# Reworking a two-helix minibinder against SurE

The target is the 5'-nucleotidase SurE from *Chromobacterium violaceum*, an enzyme that removes phosphate from nucleotides. The poses and binding effects described here all come from computation; none has been measured.

Target sequence: MKFLLSNDDGYFAPGLAMLAQTLQRYGEVVVVAPERDRSGASNSLTLDRPLTVRKAANGFHYVNGTPTDCVHLAVTGFLDFRPNMIFTGINHGPNMGDDTLYSGTVAAATEGFMLGIPSVAVSLAGHSGKHFASAGKVVEQLVERCLEEPFQQPVLLNVNVPDAPPEEVGALQVTRLGRRHAAQPVIKSQNPRGETIYWVGPVGAVQDAGAGTDFGCVASKQVSVTPLMLDLTAYGQLDRISTWLHR

The starting design is a 66-residue minibinder.

Starting binder sequence: DALAEFFEEMIRELVRHLRELRNDPDATEEEKELARRKFRRYMRDYKNIADELGLDFDEEEWRRKL

A model of the two together, with the target as the first chain:
Amino acid sequence: MKFLLSNDDGYFAPGLAMLAQTLQRYGEVVVVAPERDRSGASNSLTLDRPLTVRKAANGFHYVNGTPTDCVHLAVTGFLDFRPNMIFTGINHGPNMGDDTLYSGTVAAATEGFMLGIPSVAVSLAGHSGKHFASAGKVVEQLVERCLEEPFQQPVLLNVNVPDAPPEEVGALQVTRLGRRHAAQPVIKSQNPRGETIYWVGPVGAVQDAGAGTDFGCVASKQVSVTPLMLDLTAYGQLDRISTWLHR
Amino acid sequence: DALAEFFEEMIRELVRHLRELRNDPDATEEEKELARRKFRRYMRDYKNIADELGLDFDEEEWRRKL
Repeated sequence: MKFLLSNDDGYFAPGLAMLAQTLQRYGEVVVVAPERDRSGASNSLTLDRPLTVRKAANGFHYVNGTPTDCVHLAVTGFLDFRPNMIFTGINHGPNMGDDTLYSGTVAAATEGFMLGIPSVAVSLAGHSGKHFASAGKVVEQLVERCLEEPFQQPVLLNVNVPDAPPEEVGALQVTRLGRRHAAQPVIKSQNPRGETIYWVGPVGAVQDAGAGTDFGCVASKQVSVTPLMLDLTAYGQLDRISTWLHR
Repeated sequence: DALAEFFEEMIRELVRHLRELRNDPDATEEEKELARRKFRRYMRDYKNIADELGLDFDEEEWRRKL
């Protein structure tokens, strides 16, 4: 197998090192990752300037661009081969529910999926930093399943691994995205000059976290595997909106 | 052995990145402080990975190279 790896933490990140080390037993590994931490920066393609690709002493490639740029340039540009699979991560922290929309880890895997390659975003769903090996074992399980039964068409998988020792991590479960409730209201106040000012309220608590969701799965110490789609069309609303629009 | 060398090379790249930012005349002090915090987190993560894999890791040696 031929793997393309990327992330949003930079080519020197420990989660990426664990991912590369894990996958080396299953085939050829090529790493193309941002030259610096791009978490929360931009998940778009860079269209307004040229990008450079450089090679570190360890053989990893790094790019002065976004995680999406890394995958795009590798697949459409400078690789002499087409990857069989793309893995992004391992992210230090979860990417679940609505947070997936803002994740560079998910965005890089999404780019691979758009280019027709099975793509998997992997996150360690906690901040201890102690259990990257648990996520590595999940990656092994996923690759071994793919060797036994390859995907007939591209998929995009968002994987969140409980932040726990391997012996405490449960089974892989297929989930849907949960949801956070709306953010807390802005806090309206005045400065000493009497001008109205606004403080952005805290992020809302987890709202949809029941059985079957990514949040609920991880809370139960199970591995959440959420297949994602790119088509954001609300097909169930087409007729209603058409009727409304043309009254 | 080969595994230990792989992770040492990863840490070398991390140290190189921090040194380049430290010496960048265009980098703000805020950027440099953020990079130092991320370096400390990544070094802890590397130590934890090394412990999980049974590798010898000298965190203090790498801190001194900064």

Two binder helices lie on the target. On helix 1, Leu3, Phe6, Phe7 and Met10 form a greasy stripe over the target's Ala17, Gln21 and Phe60, while Glu13, Leu14 and His17 continue towards Tyr11, Phe12 and Arg36. On helix 2, Lys38 pairs with Asp37, Tyr42 and Tyr46 sit over the loop and helix around Phe12 to Ala17, and Asn48, Ile49 and Glu52 reach the stretch from Gly129 to Ala133. Each step below tries one or more replacements on the template, meaning the best design so far.

1. If we introduce Glu52→Arg, near the end of the helix 2 contact surface, should we expect the binder to improve? No, expect a large decline; the template stays as it is. Glu52 touches the target's His131 and Ala133 and hydrogen-bonds to the backbone of Ala133. Arg52 keeps Ala133, adds Pro166 and forms a salt bridge with Glu167, yet this does not rescue the prediction. One possible reason is that a positive side chain suits poorly a patch that already holds the target's Lys130.

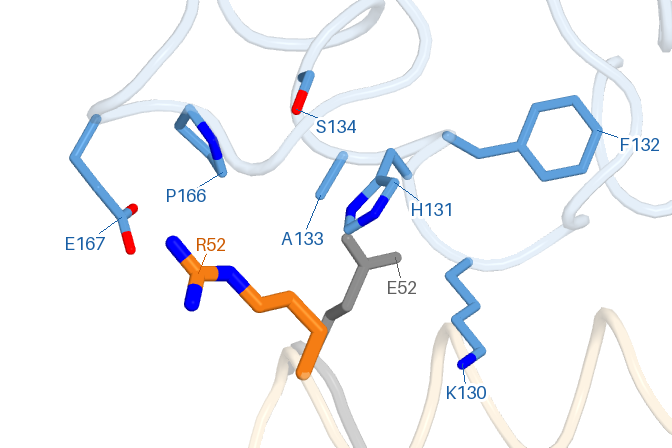
Close-up of Glu52→Arg, with the old side chain gray, the new one orange and the target's residues blue, including Ala133, Pro166 and Glu167. Dashes in these pictures mark polar contacts in a single prediction; the description keeps to bonds found in a majority of the models.

2. Which better describes the Tyr42→Asn variant: a stronger binder than the template, or a weaker one? A stronger binder, by prediction, so Asn42 joins the template. In the middle of helix 2, Tyr42 hydrogen-bonds to the backbone of the target's Asp9 and covers Phe12, Ala13 and Pro14. Asn42 keeps only Pro14, but the binder's Tyr46 gains a hydrogen bond to the backbone of Ala13. Perhaps the smaller side chain leaves Tyr46 better placed.

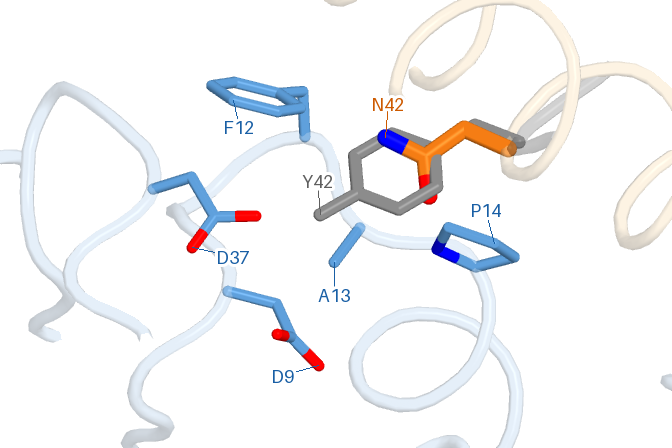
Close-up of Tyr42→Asn beside the target's Asp9, Phe12, Ala13 and Pro14.

3. Working through this panel, does Met10→Tyr/Glu52→Pro make the binder stick better to the target? No, it is predicted to make binding far worse, and the template is kept. Tyr10, on helix 1, still meets Ala17 and Phe60 but loses Phe12, and Pro52 loses all of Glu52's contacts. Phe6 moves from Ala17 and Phe60 to Ala20, and Tyr46 gives up its bond to Ala13. Proline fits poorly inside a helix, which may contribute, but the pair cannot be separated here.

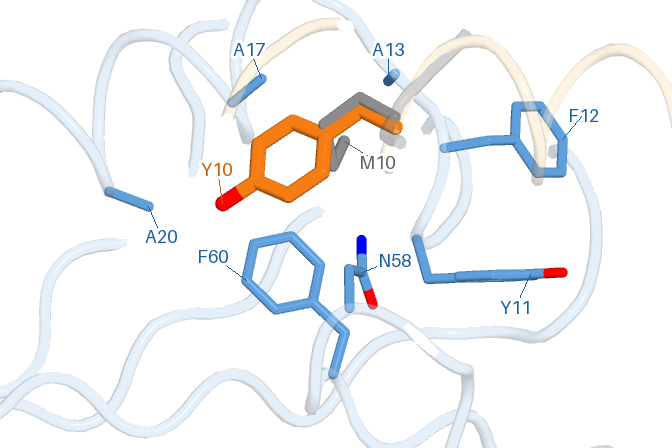
Close-up of Met10→Tyr beside the target's Phe12, Ala17 and Phe60.

4. If we introduce His17→Leu, towards the end of the helix 1 contact surface, should we expect improvement? No, expect a large decline, and the template is unchanged. His17 lies against the target's Phe12 and Arg36; Leu17 keeps Phe12 and loses Arg36. The whole pose also shifts, with Met10 leaving Ala17 and Phe60 for Tyr11. Leucine has no polar group to offer this partly charged edge, which may be why the replacement fares badly.

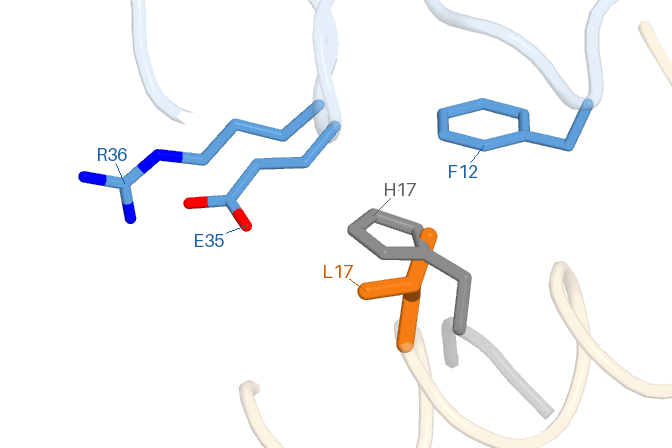
Close-up of His17→Leu beside the target's Phe12, Glu35 and Arg36.

5. Which better describes the Glu30→Asp/Tyr46→Phe variant: a stronger binder than the template, or a weaker one? A weaker one, according to the model, so neither replacement is carried forward. Asp30, at the start of helix 2, picks up Ser189 and Trp199, which Glu30 does not reach. Phe46 keeps Pro14 but loses Ala17 and the hydrogen bonds to the backbone of Phe12 and Ala13. Phenylalanine lacks tyrosine's hydroxyl, so the loss of those bonds is a likely factor, though the two replacements come together.

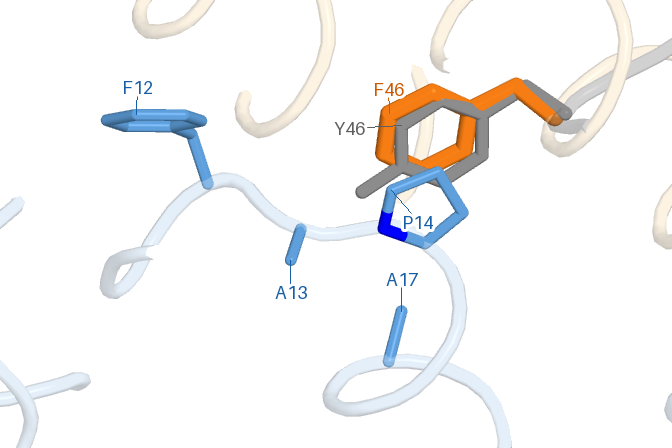
Close-up of Tyr46→Phe beside the target's Phe12, Ala13, Pro14 and Ala17.

6. Here is another for your view: does Asn48→Ile make the binder hold the target more tightly? No, binding is predicted to become far worse, and the template stands. Asn48, on helix 2, hydrogen-bonds to the backbone of the target's Gly129 and rests on Gly129 and Lys130. Ile48 retains only Lys130. A purely greasy side chain cannot make that hydrogen bond, which probably matters. Phe7 and Ile49 also lose some of their contacts.

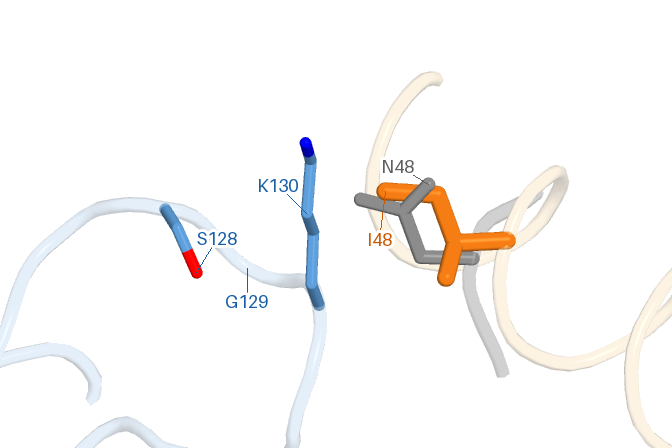
Close-up of Asn48→Ile beside the target's Ser128, Gly129 and Lys130.

7. If we introduce Leu53→Val, should we expect the binder to improve? No, expect a plain decline; Leu53 stays in the template. This residue sits late in helix 2, where the leucine only just grazes the target's Met18 and the shorter valine does not reach it. The lost contact is so slight that it hardly explains the result.

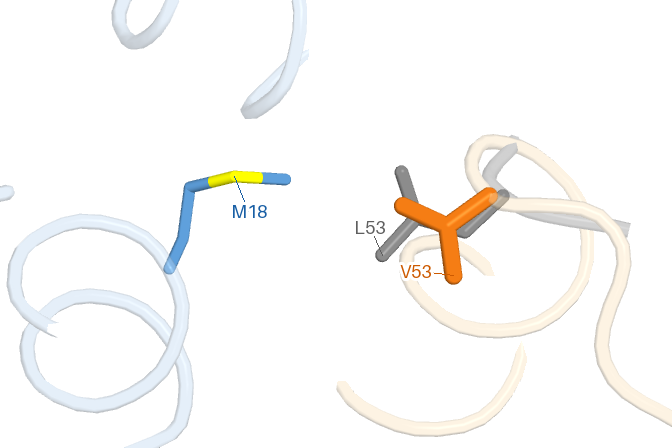
Close-up of Leu53→Val beside the target's Met18.

8. Which better describes the Asn48→Arg variant: a stronger binder than the template, or a weaker one? A much weaker one, by prediction, and Asn48 remains. Arg48 still touches the target's Gly129 and Lys130, but its hydrogen bond goes to the backbone of Ser128 instead of Gly129. Nearby, Glu52 loses His131 and its bond to the backbone of Ala133. Setting a positive arginine beside the positive Lys130 is a plausible cause.

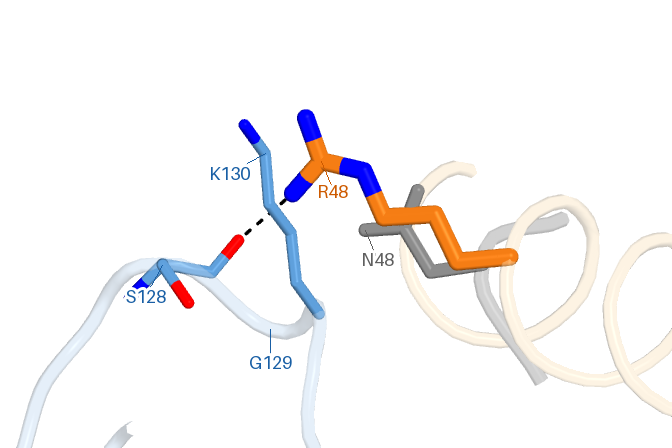
Close-up of Asn48→Arg beside the target's Ser128, Gly129 and Lys130.

9. What would you say of Met10→Ala: does it make the binder stick better? No, the computed effect is a large loss of binding, so the template keeps Met10. Methionine fills the space between the target's Phe12, Ala17 and Phe60, in the middle of the helix 1 stripe. Alanine leaves only faint touches on Phe12 and Asn58, and Tyr46 loses its bond to the backbone of Ala13. Alanine is probably too small to cover this greasy patch.

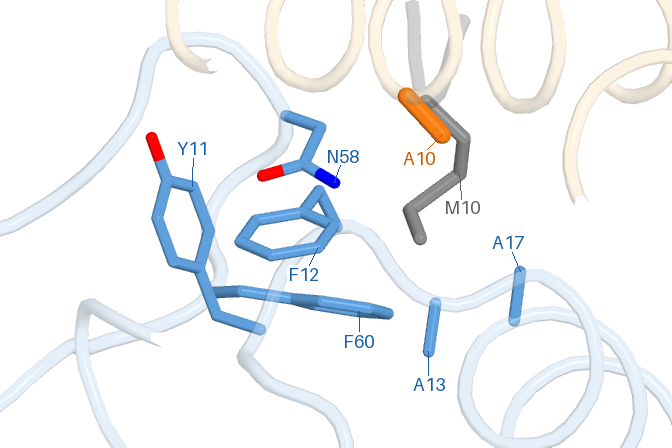
Close-up of Met10→Ala beside the target's Phe12, Ala17, Asn58 and Phe60.

10. If we introduce Tyr46→Gln/Glu52→His, both on helix 2, should we expect improvement? No, expect a large decline, with the template unchanged. In the template, Tyr46 bonds to the backbone of the target's Phe12 and Ala13 and covers Pro14 and Ala17, while Glu52 holds His131 and Ala133. With both replaced, the model does not settle on a trustworthy placement, so there are no new contacts to read. Glutamine lacks tyrosine's aromatic ring, which may hurt, but the blame cannot be divided.

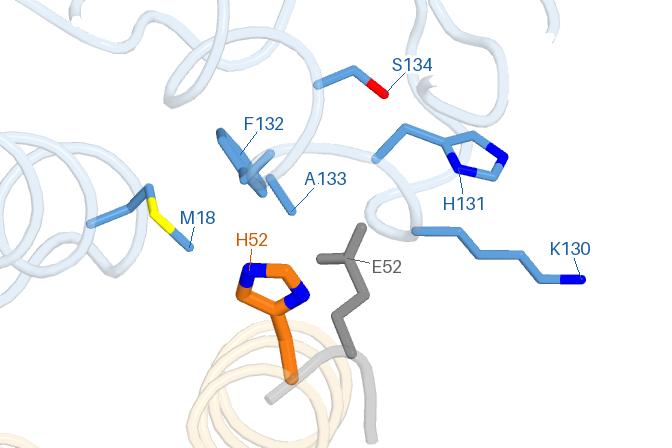
Close-up of Glu52→His beside the target's Lys130, His131 and Ala133.

11. Which better describes the Glu9→Ala/Glu52→Val variant: a stronger binder than the template, or a weaker one? Neither; it is predicted to bind about equally well, and the template is kept. Residue 9, on helix 1, skims the target's Asn58 before and after. Val52 gives up Glu52's hydrogen bond and has only light contact with Lys130 and Ala133. The contacts alone would suggest a loss, so they do not explain why the prediction holds level.

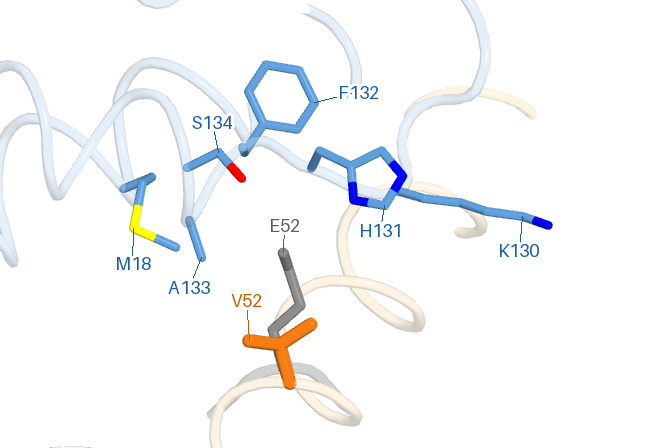
Close-up of Glu52→Val beside the target's Lys130, His131 and Ala133.

12. Next in the panel, does Ala27→Leu/Arg40→Glu make the binder stick better to the target? Yes, it is predicted to improve binding, and both replacements enter the template. Residue 27 lies in the loop between the helices, where alanine touches nothing on the target and leucine just brushes Arg36. Residue 40, on helix 2, has no lasting contact either way. The contacts offer little explanation, and the gain belongs to the pair.

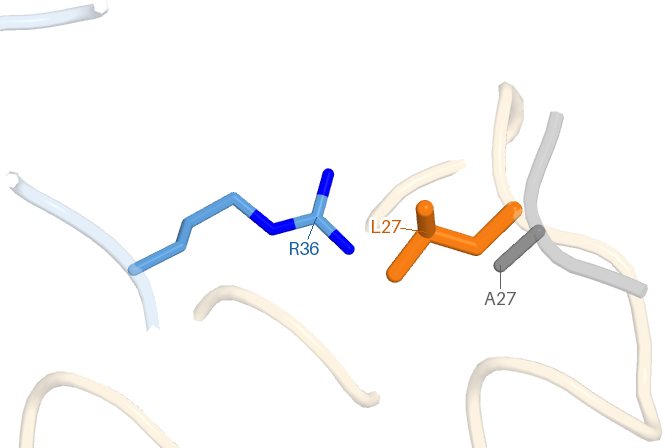
Close-up of Ala27→Leu beside the target's Arg36.

13. If we introduce Phe6→Asp, near the start of helix 1, should we expect improvement? No, expect a plain decline, and Phe6 stays. The phenylalanine lies over the target's Ala17, Gln21 and Phe60. Asp6 leaves all of them and hydrogen-bonds to Asn58 instead, while Met10 loses Ala17 and Tyr46 loses its bond to the backbone of Ala13. A small charged side chain is likely a poor substitute for an aromatic ring on this greasy surface.

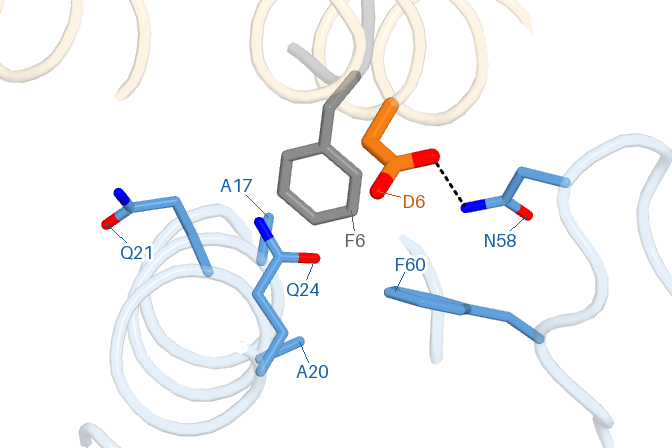
Close-up of Phe6→Asp beside the target's Ala17, Gln21, Asn58 and Phe60.

14. Which better describes the Glu13→Thr variant: a stronger binder than the template, or a weaker one? Neither; the two are expected to bind about equally, and the template keeps Glu13. On helix 1, Glu13 hydrogen-bonds to the target's Tyr11 and also touches Ala56. Thr13 keeps contact with Tyr11 but loses the bond and Ala56. Those contacts seem to count for little in the prediction.

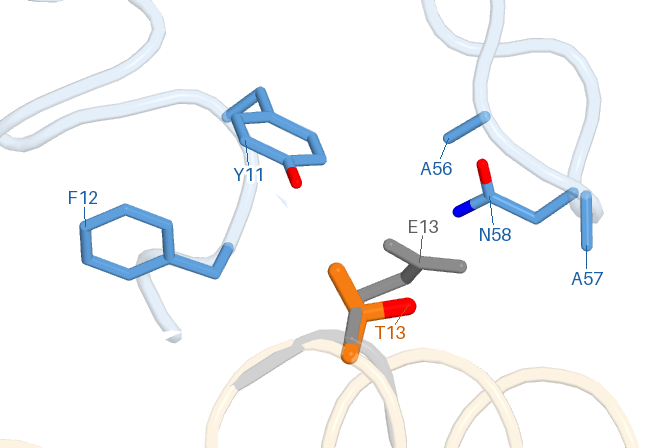
Close-up of Glu13→Thr beside the target's Tyr11 and Ala56.

15. One more opinion, please: does Lys38→Phe/Asp45→Gln improve binding? No, it is predicted to make binding far worse, and the template is retained. On helix 2, Lys38 forms a salt bridge with the target's Asp37, while Asp45 hydrogen-bonds to His92 and touches Pro14 and Phe132. The model gives no dependable placement for the changed pair. Phenylalanine has no charge to pair with Asp37, a likely part of the problem, but the two replacements are not tested apart.

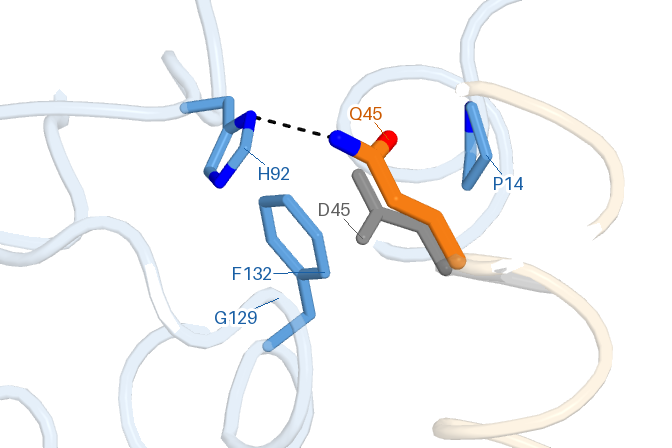
Close-up of Asp45→Gln beside the target's Pro14, His92 and Phe132.

The overall best design is therefore the template from step 12, carrying Ala27→Leu, Arg40→Glu and Tyr42→Asn. It is predicted to bind far better than the starting design.

Final binder sequence: DALAEFFEEMIRELVRHLRELRNDPDLTEEEKELARRKFERNMRDYKNIADELGLDFDEEEWRRKL

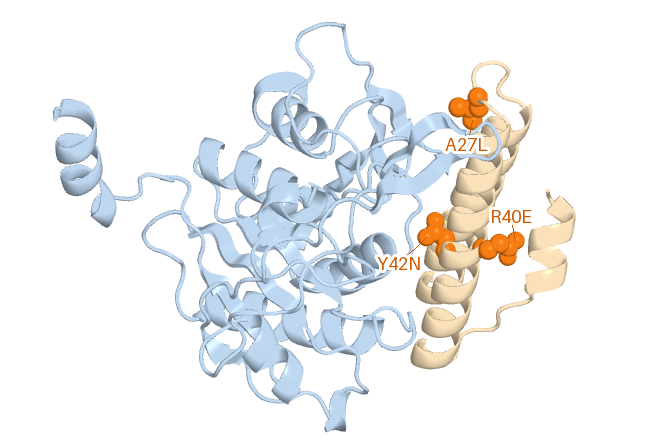
The whole final complex, with the target pale blue, the binder pale orange and the side chains that differ from the start as orange spheres.

What does this target want from a binder? The predictions favor a greasy stripe on helix 1 facing the target's Phe12, Ala17 and Phe60: an aromatic at binder position 6 rather than an acid, and a side chain as long as methionine at position 10 rather than alanine. At position 17, histidine is favored over leucine.

On helix 2, they favor asparagine at 48, bonded to the backbone of Gly129, over both a greasy and a positive side chain. Asparagine also beats tyrosine at 42, and leucine beats valine at 53. Tyrosine looks valuable at 46, as do lysine at 38 and aspartate at 45, but these were only changed alongside other residues, so that evidence is weaker.

Some positions are forgiving. Threonine does as well as glutamate at 13, and valine at 52 is tolerated when paired with alanine at 9. Arginine at 52 is not. The gain from leucine at 27 with glutamate at 40 belongs to the pair and remains unexplained. Above all, the predictions advise against adding positive charge near Lys130, and against counting contacts as proof: a new salt bridge did not save one variant, and lost contacts did not sink others.